Student: The target is the ribosomal maturation protein DarP: MLDPVNEQPEKPSKTRRKKDMIALQKLGETLVNLPKSQLAKIPVPDELLEAVTVARSLKDHEAKRRQFQYIGKIMREIDPEPIKAALRKIESNSEANTVQFHQAEQWREKLIANGDDALQELLGIYPQLDRQSMRQLIRKAQYDRAHTKNSGAATMLFRCVRELLDN
The starting nanobody, numbered sequentially along its chain, is: QVQLVESGGGLVQAGGSLRLSCVVSGSIGLFYPIGWYRQAPGKQRELVAAINSFGNTEYVDSVKGRFTISKDNAKKTVYLQMNSLKPEDTADYFCNLENILNPGDEVWGQGTQVTVSS

The predicted pose of the binder on its target:
Amino acid sequence: MLDPVNEQPEKPSKTRRKKDMIALQKLGETLVNLPKSQLAKIPVPDELLEAVTVARSLKDHEAKRRQFQYIGKIMREIDPEPIKAALRKIESNSEANTVQFHQAEQWREKLIANGDDALQELLGIYPQLDRQSMRQLIRKAQYDRAHTKNSGAATMLFRCVRELLDN
Amino acid sequence: QVQLVESGGGLVQAGGSLRLSCVVSGSIGLFYPIGWYRQAPGKQRELVAAINSFGNTEYVDSVKGRFTISKDNAKKTVYLQMNSLKPEDTADYFCNLENILNPGDEVWGQGTQVTVSS
Repeated sequence: MLDPVNEQPEKPSKTRRKKDMIALQKLGETLVNLPKSQLAKIPVPDELLEAVTVARSLKDHEAKRRQFQYIGKIMREIDPEPIKAALRKIESNSEANTVQFHQAEQWREKLIANGDDALQELLGIYPQLDRQSMRQLIRKAQYDRAHTKNSGAATMLFRCVRELLDN
Repeated sequence: QVQLVESGGGLVQAGGSLRLSCVVSGSIGLFYPIGWYRQAPGKQRELVAAINSFGNTEYVDSVKGRFTISKDNAKKTVYLQMNSLKPEDTADYFCNLENILNPGDEVWGQGTQVTVSS
């Protein structure tokens, strides 16, 4: 029996309010687990940032658990929407990177399968690419595949295409 | 559009083991903890175990030491290994994907029945 979706007006039930409070604590814990470069992009109020920084330095399991509870208390006293908005932006950028990853995979396979024809097509899109270097990588990747070898050529081909897509 | 499909339930004798699987289909974000809940007849649904995107786990006290939640990101599958099963573990088990950015947007599977006989 499913009971998680509340279609009623915005006055949440007792169960829903408990879930909202748990979600706020987990939101605070997410800040502790983010890479530093991502955390730097989030507008974290000073009190919360100090608490998060302490939590990131703690190695004792019980001390870290108590610090997470304290972070949860702070999270209930602030407006979480700027933090949520920044996290949504980080998530959206990750999705864009996923699309580019798949596009680079598709180009790599097309280049290995079709050789010069695919390279000519790619050149039509990115005239600035290094034709000679790319052709050498394609030939080496084709050789590796035909002989069940791994020289790293397919990986380098992927990275070259990924760089073009980032441009 | 995310869907959760549970499997692995069944009938088992007390002291036995089962492994539940929750396969996640569709696109999920970075901030979506996944949990197992259970509901016995006439009881409220309760959390059993949860795992977040960073691998952190939590368990209800009654299953600590007996149940283990784990995650295979490549297969988009969350497992609940249930050892030393007791008759009081008999319940419908549900996989839940929580959205901590929008708490009302959680997703539930249809459930899988676990029956532990004495």

Tutor: All structures and binding changes here are computed predictions, not laboratory measurements.

Student: How would you characterise the impact of F31->V in CDR1 plus L101->I in CDR3 on the bound state?

Tutor: It is predicted to be destabilised. Both replacements bring in beta-branched side chains, but neither this mutant nor the starting design has a reliable placement on the target, so contacts cannot explain the result. The starting design remains the parent.

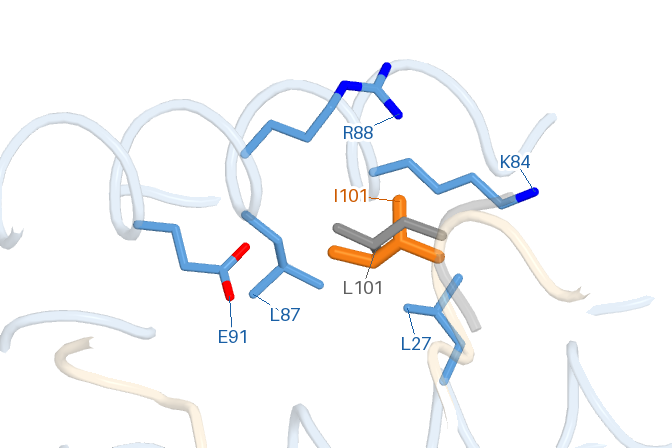
The binder's L101->I is shown with target L27, K84, L87, R88 and E91, with the old side chain gray, the new one orange and target residues blue. Here and below, any dashes link polar atoms that lie close in one sampled model; the text follows the consensus of the predictions, so the two can differ.

Student: Could G29->P in CDR1 weaken the interaction with the target?

Tutor: Unlikely; it is predicted to strengthen it. The nanobody now adopts a defined pose, in which P29 only grazes target E91. Proline restricts the backbone far more than glycine, so the benefit may come from a stiffer loop. This mutant becomes the parent.

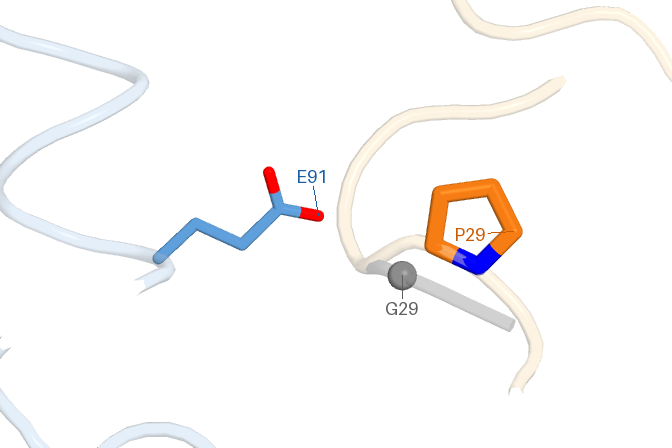
G29->P is shown near target E91, with the old binder laid onto the new pose.

Student: Does binding survive I100->F in CDR3 intact?

Tutor: Yes, predicted binding is about the same. I100 rests against target K26 and L27, and the larger ring also reaches A23. Elsewhere, binder F31 and E98 gain packing, while binder L30 loses a contact and Y32 and N56 lose hydrogen bonds. These changes may offset one another. The parent keeps I100.

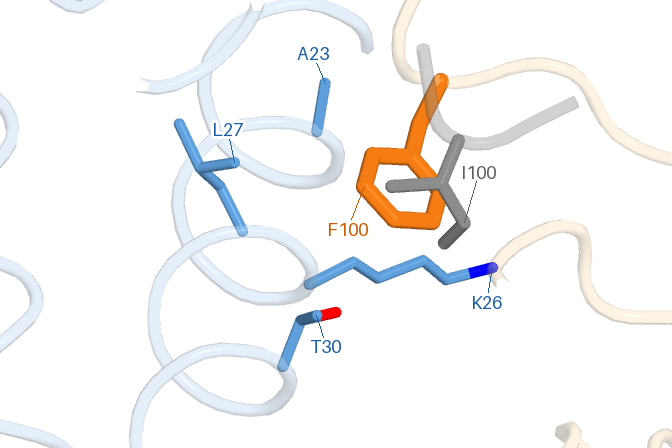
I100->F is shown with target A23, K26, L27 and T30.

Student: What does T57->V in CDR2 do to the bound state?

Tutor: It is essentially unaltered in the prediction. T57 makes a backbone hydrogen bond to target N150, whereas the similarly shaped valine has no lasting contact. That bond seems to contribute little. The parent keeps T57.

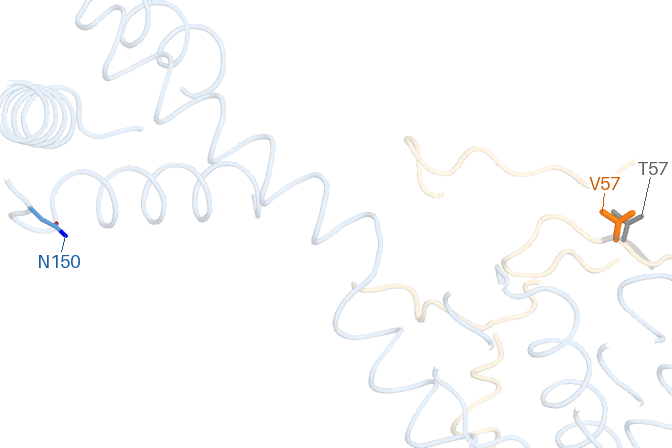
T57->V is shown with target N150.

Student: Could Y59->F in CDR2 weaken the interaction?

Tutor: Unlikely; it is expected to stay similar. Either ring lies against target T148, suggesting that the hydroxyl is dispensable. Binder N73 loses its contact with target E105 at no evident cost. The parent is unchanged.

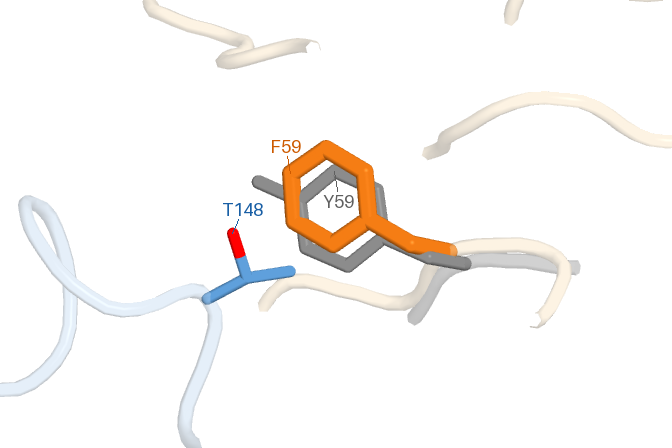
Y59->F is shown with target T148.

Student: Does binding survive E98->F in CDR3?

Tutor: Yes, and predicted binding improves greatly. E98 forms a salt bridge with target K26, while phenylalanine settles against K19, I22 and A23 on the same helix. Those residues offer a nonpolar surface, counting the lysine's hydrocarbon stem, and covering it probably pays more than an exposed charge pair. The gain comes even though binder L30 leaves target T98, and binder N56 and T57 lose their hydrogen bonds to target T155 and N150. This mutant is the new parent.

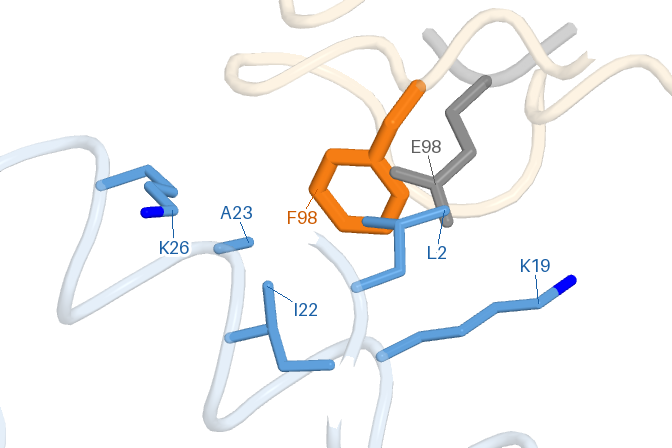
E98->F is shown with target L2, K19, I22, A23 and K26.

Student: How does F54->L in CDR2 affect the bound state?

Tutor: It is predicted to be destabilised. F54 spans target T30, N33 and L34, but leucine reaches only N33. The pose shifts, and binder F31 also loses target L34. Leucine is hydrophobic too, but apparently too small to cover this patch. F54 stays.

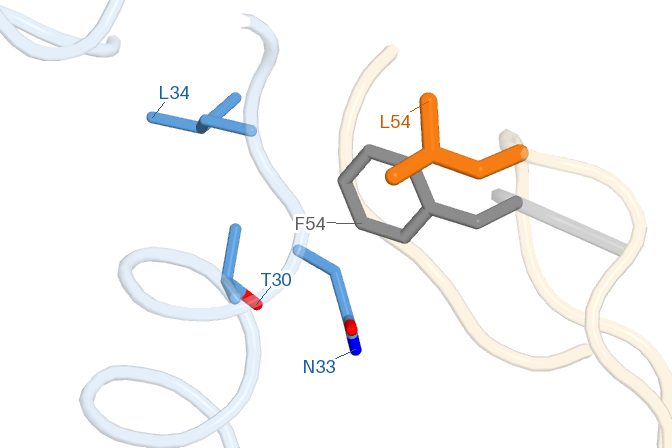
F54->L is shown with target T30, N33 and L34.

Student: Could F98->I weaken the interaction?

Tutor: Yes, the prediction is much weaker binding. The ring's contacts with target K19, I22 and A23 vanish, and isoleucine finds no steady partner. Binder F31 gains target I90 and binder E58 pairs with target K26, without making up the loss. Position 98 seems to need the ring's reach or flat face, beyond mere hydrophobicity. F98 stays.

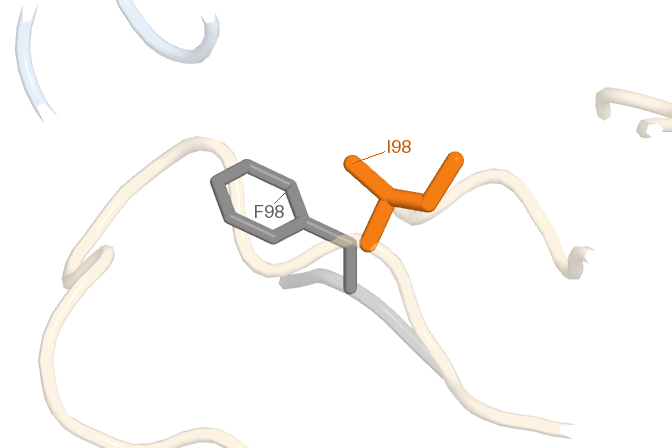
F98->I is shown with the old binder laid onto the new pose and no target residue close enough to draw.

Student: Does binding survive F54->I intact?

Tutor: No, it is predicted to weaken. Like leucine, isoleucine keeps target N33 but gives up T30 and L34, while the pose moves and binder F31 again loses L34. The same loss with either branching pattern suggests that the broad ring is what matters. The parent is retained.

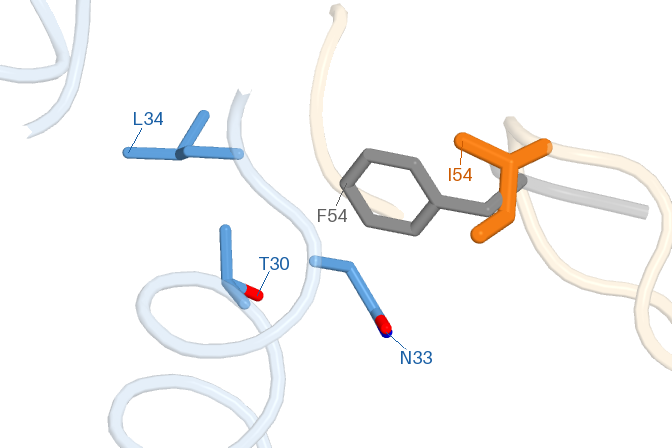
F54->I is shown with target T30, N33 and L34.

Student: How would you characterise the impact of G26->K in CDR1 plus E58->A in CDR2?

Tutor: The modelled bound state is strongly destabilised. Neither position holds a steady target contact before or after, so direct contacts do not explain it. The pose shifts, bringing binder F54 and N56 to target T155 and binder Y59 to target T148. Altered loop shape or charge could be responsible, but the two replacements cannot be separated. Neither is kept.

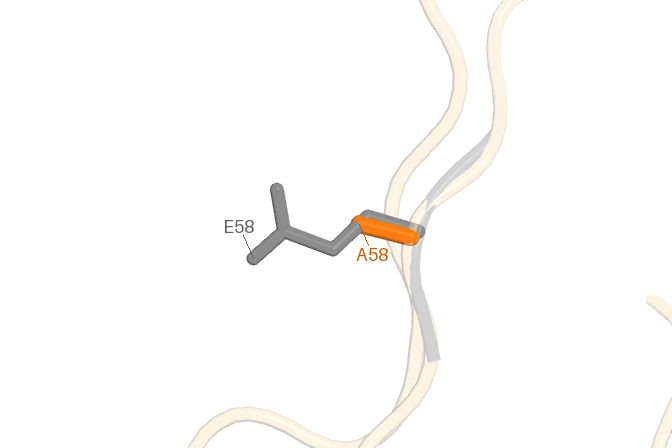
E58->A is shown with the old binder laid onto the new pose and no target residue close enough to draw.

Student: Could S27->R together with P33->Q, both in CDR1, weaken the interaction?

Tutor: Unlikely; they are predicted to strengthen it. Neither original residue engages the target consistently. Now R27 forms a salt bridge with target E95, and Q33 lies along target K26 and hydrogen-bonds to it. The pose adjusts, and binder F98 also meets K26. Longer polar side chains plausibly reach partners the short ones miss, though neither replacement can be credited alone. Both enter the parent.

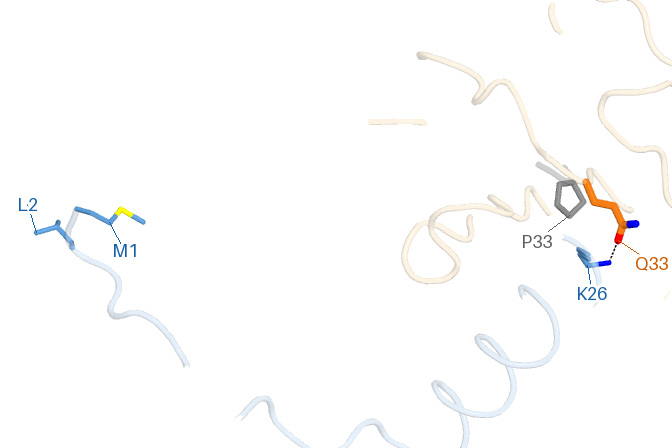
P33->Q is shown with target M1, L2 and K26.

Student: Does binding survive F98->I combined with E106->Y in CDR3?

Tutor: No, predicted binding weakens. Position 98 trades target K19, I22, A23 and K26 for L2 alone. E106 has a salt bridge with target K19, which the uncharged tyrosine merely brushes. The pose shifts, and binder E58 pairs with target K26. The loss fits the earlier F98->I result, but the share due to Y106 is unknown. The parent stands.

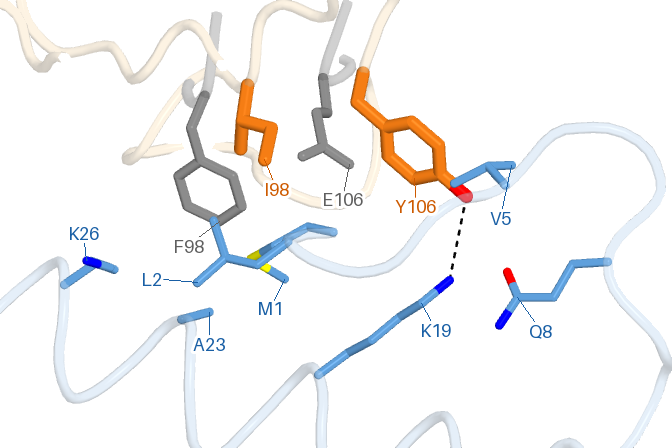
F98->I and E106->Y are shown with target M1, L2, V5, Q8, K19, A23 and K26.

Student: What is the impact of G104->D in CDR3 on the bound state?

Tutor: It is predicted to be about unaltered. Glycine only skims target R16, whereas aspartate forms a salt bridge with it. The charges match, but an exposed pair may gain little over contact with water. G104 stays.

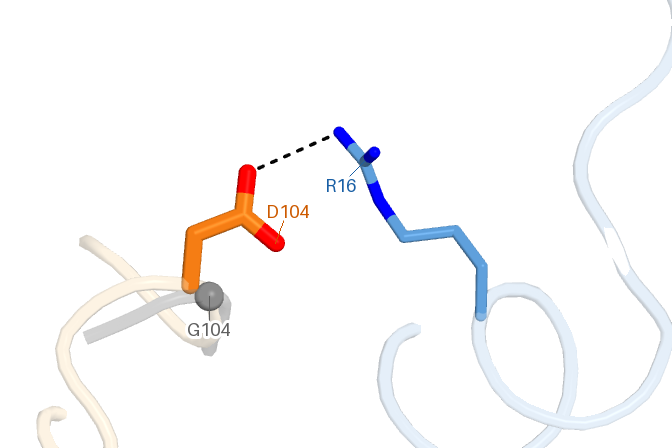
G104->D is shown with target R16.

Student: Could P29->Y in CDR1 plus N56->G in CDR2 weaken the interaction?

Tutor: Yes, they are expected to weaken it. Despite its bulk, tyrosine makes only the same faint contact with target E91, and glycine loses the hydrogen bond from N56 to target N33. The cost could lie in that bond, in looser loops, or in both. Neither replacement is carried forward.

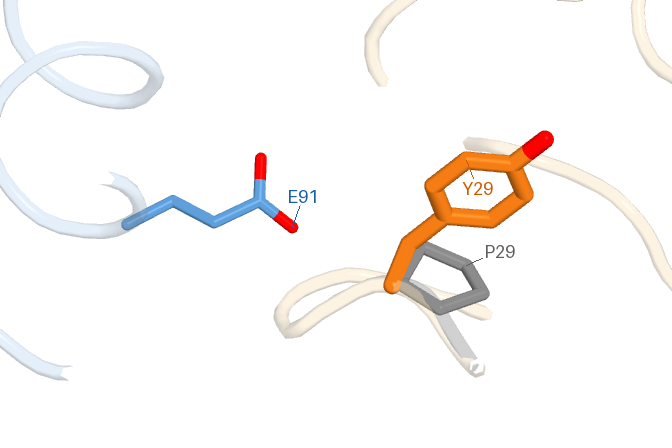
P29->Y is shown with target E91.

Student: Does binding survive N102->T and G104->A in CDR3 intact?

Tutor: Yes, it holds about level in the prediction. Threonine drops the asparagine's marginal contact with target R88, while alanine skims target K19 as well as R16. Both positions appear peripheral, and the parent is unchanged.

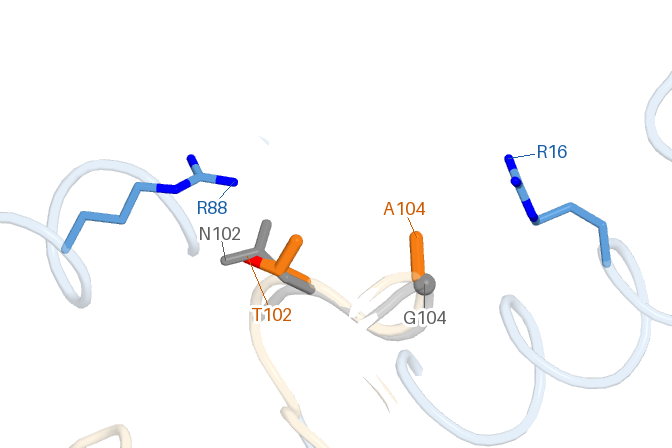
G104->A and N102->T are shown with target R16 and R88.

Student: How does the bound state respond to F31->L together with F98->D?

Tutor: It is predicted to be greatly destabilised. L31 keeps target T30 and L87 but misses L34, which the ring reaches. D98 forms a salt bridge with target K26 but abandons K19, I22 and A23. Binder L30 also loses target I90. As with E98, a charge seems a poor substitute for the ring, although F31->L may share the responsibility. Both phenylalanines stay.

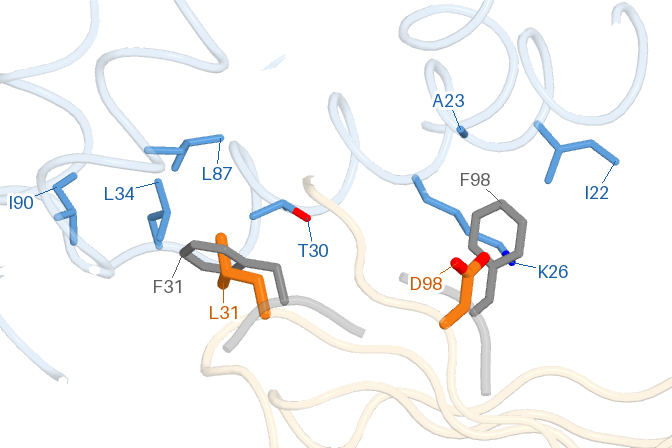
F31->L and F98->D are shown with target I22, A23, K26, T30, L34, L87 and I90.

Student: Could N102->E weaken the interaction?

Tutor: Unlikely; predicted binding stays similar. A glancing contact with target R88 becomes a salt bridge, while binder L101 switches its backbone hydrogen bond from target R88 to K84. As at position 104, an added charge pair brings no clear gain, perhaps because it is exposed. N102 stays.

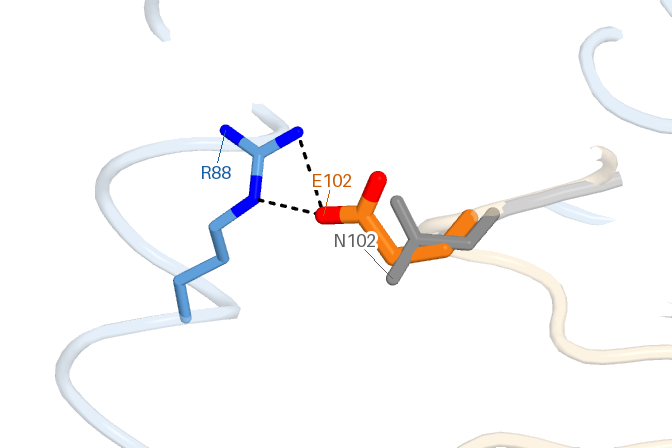
N102->E is shown with target R88.

Student: Which design is best overall?

Tutor: The one carrying S27->R, G29->P, P33->Q and E98->F, which has a confidently modelled interface and far better predicted binding than the start: QVQLVESGGGLVQAGGSLRLSCVVSGRIPLFYQIGWYRQAPGKQRELVAAINSFGNTEYVDSVKGRFTISKDNAKKTVYLQMNSLKPEDTADYFCNLFNILNPGDEVWGQGTQVTVSS

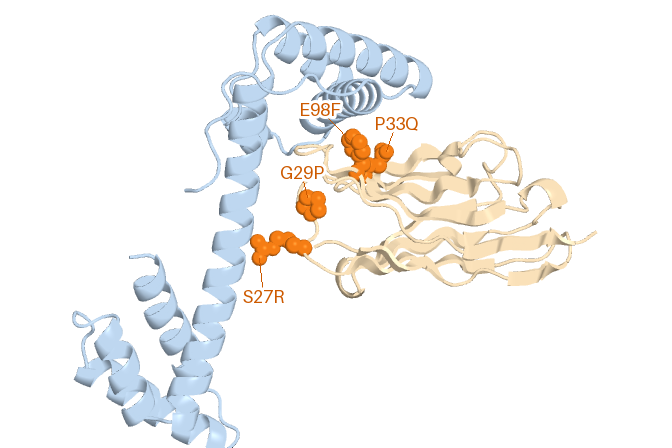
The final complex is shown with the target pale blue, the binder pale orange and the side chains that differ from the start as orange spheres.

Student: What does this target want from a binder?

Tutor: The predictions favor broad hydrophobic coverage of its helices. The best-supported choices are binder F98, over target K19, I22, A23 and K26, and binder F54, over target T30, N33 and L34. Binder F31 covers target T30, L34 and L87, though it is never changed alone. Binder L30, I100, L101 and P103 extend this nonpolar surface, with L30 and L101 adding backbone hydrogen bonds to target E91 and R88. Position 100 also tolerates a ring, and proline is favored at 29, probably for loop shape.

Around that core, the favored design pairs binder R27 with target E95, Q33 with target K26, N56 with target N33 and E106 with target K19, though their individual contributions are unresolved. The predictions argue against smaller aliphatic side chains at 54 or 98, against an acid at 98 and against combining G26->K with E58->A. Extra salt bridges from 102 or 104 are tolerated but offer no clear predicted benefit.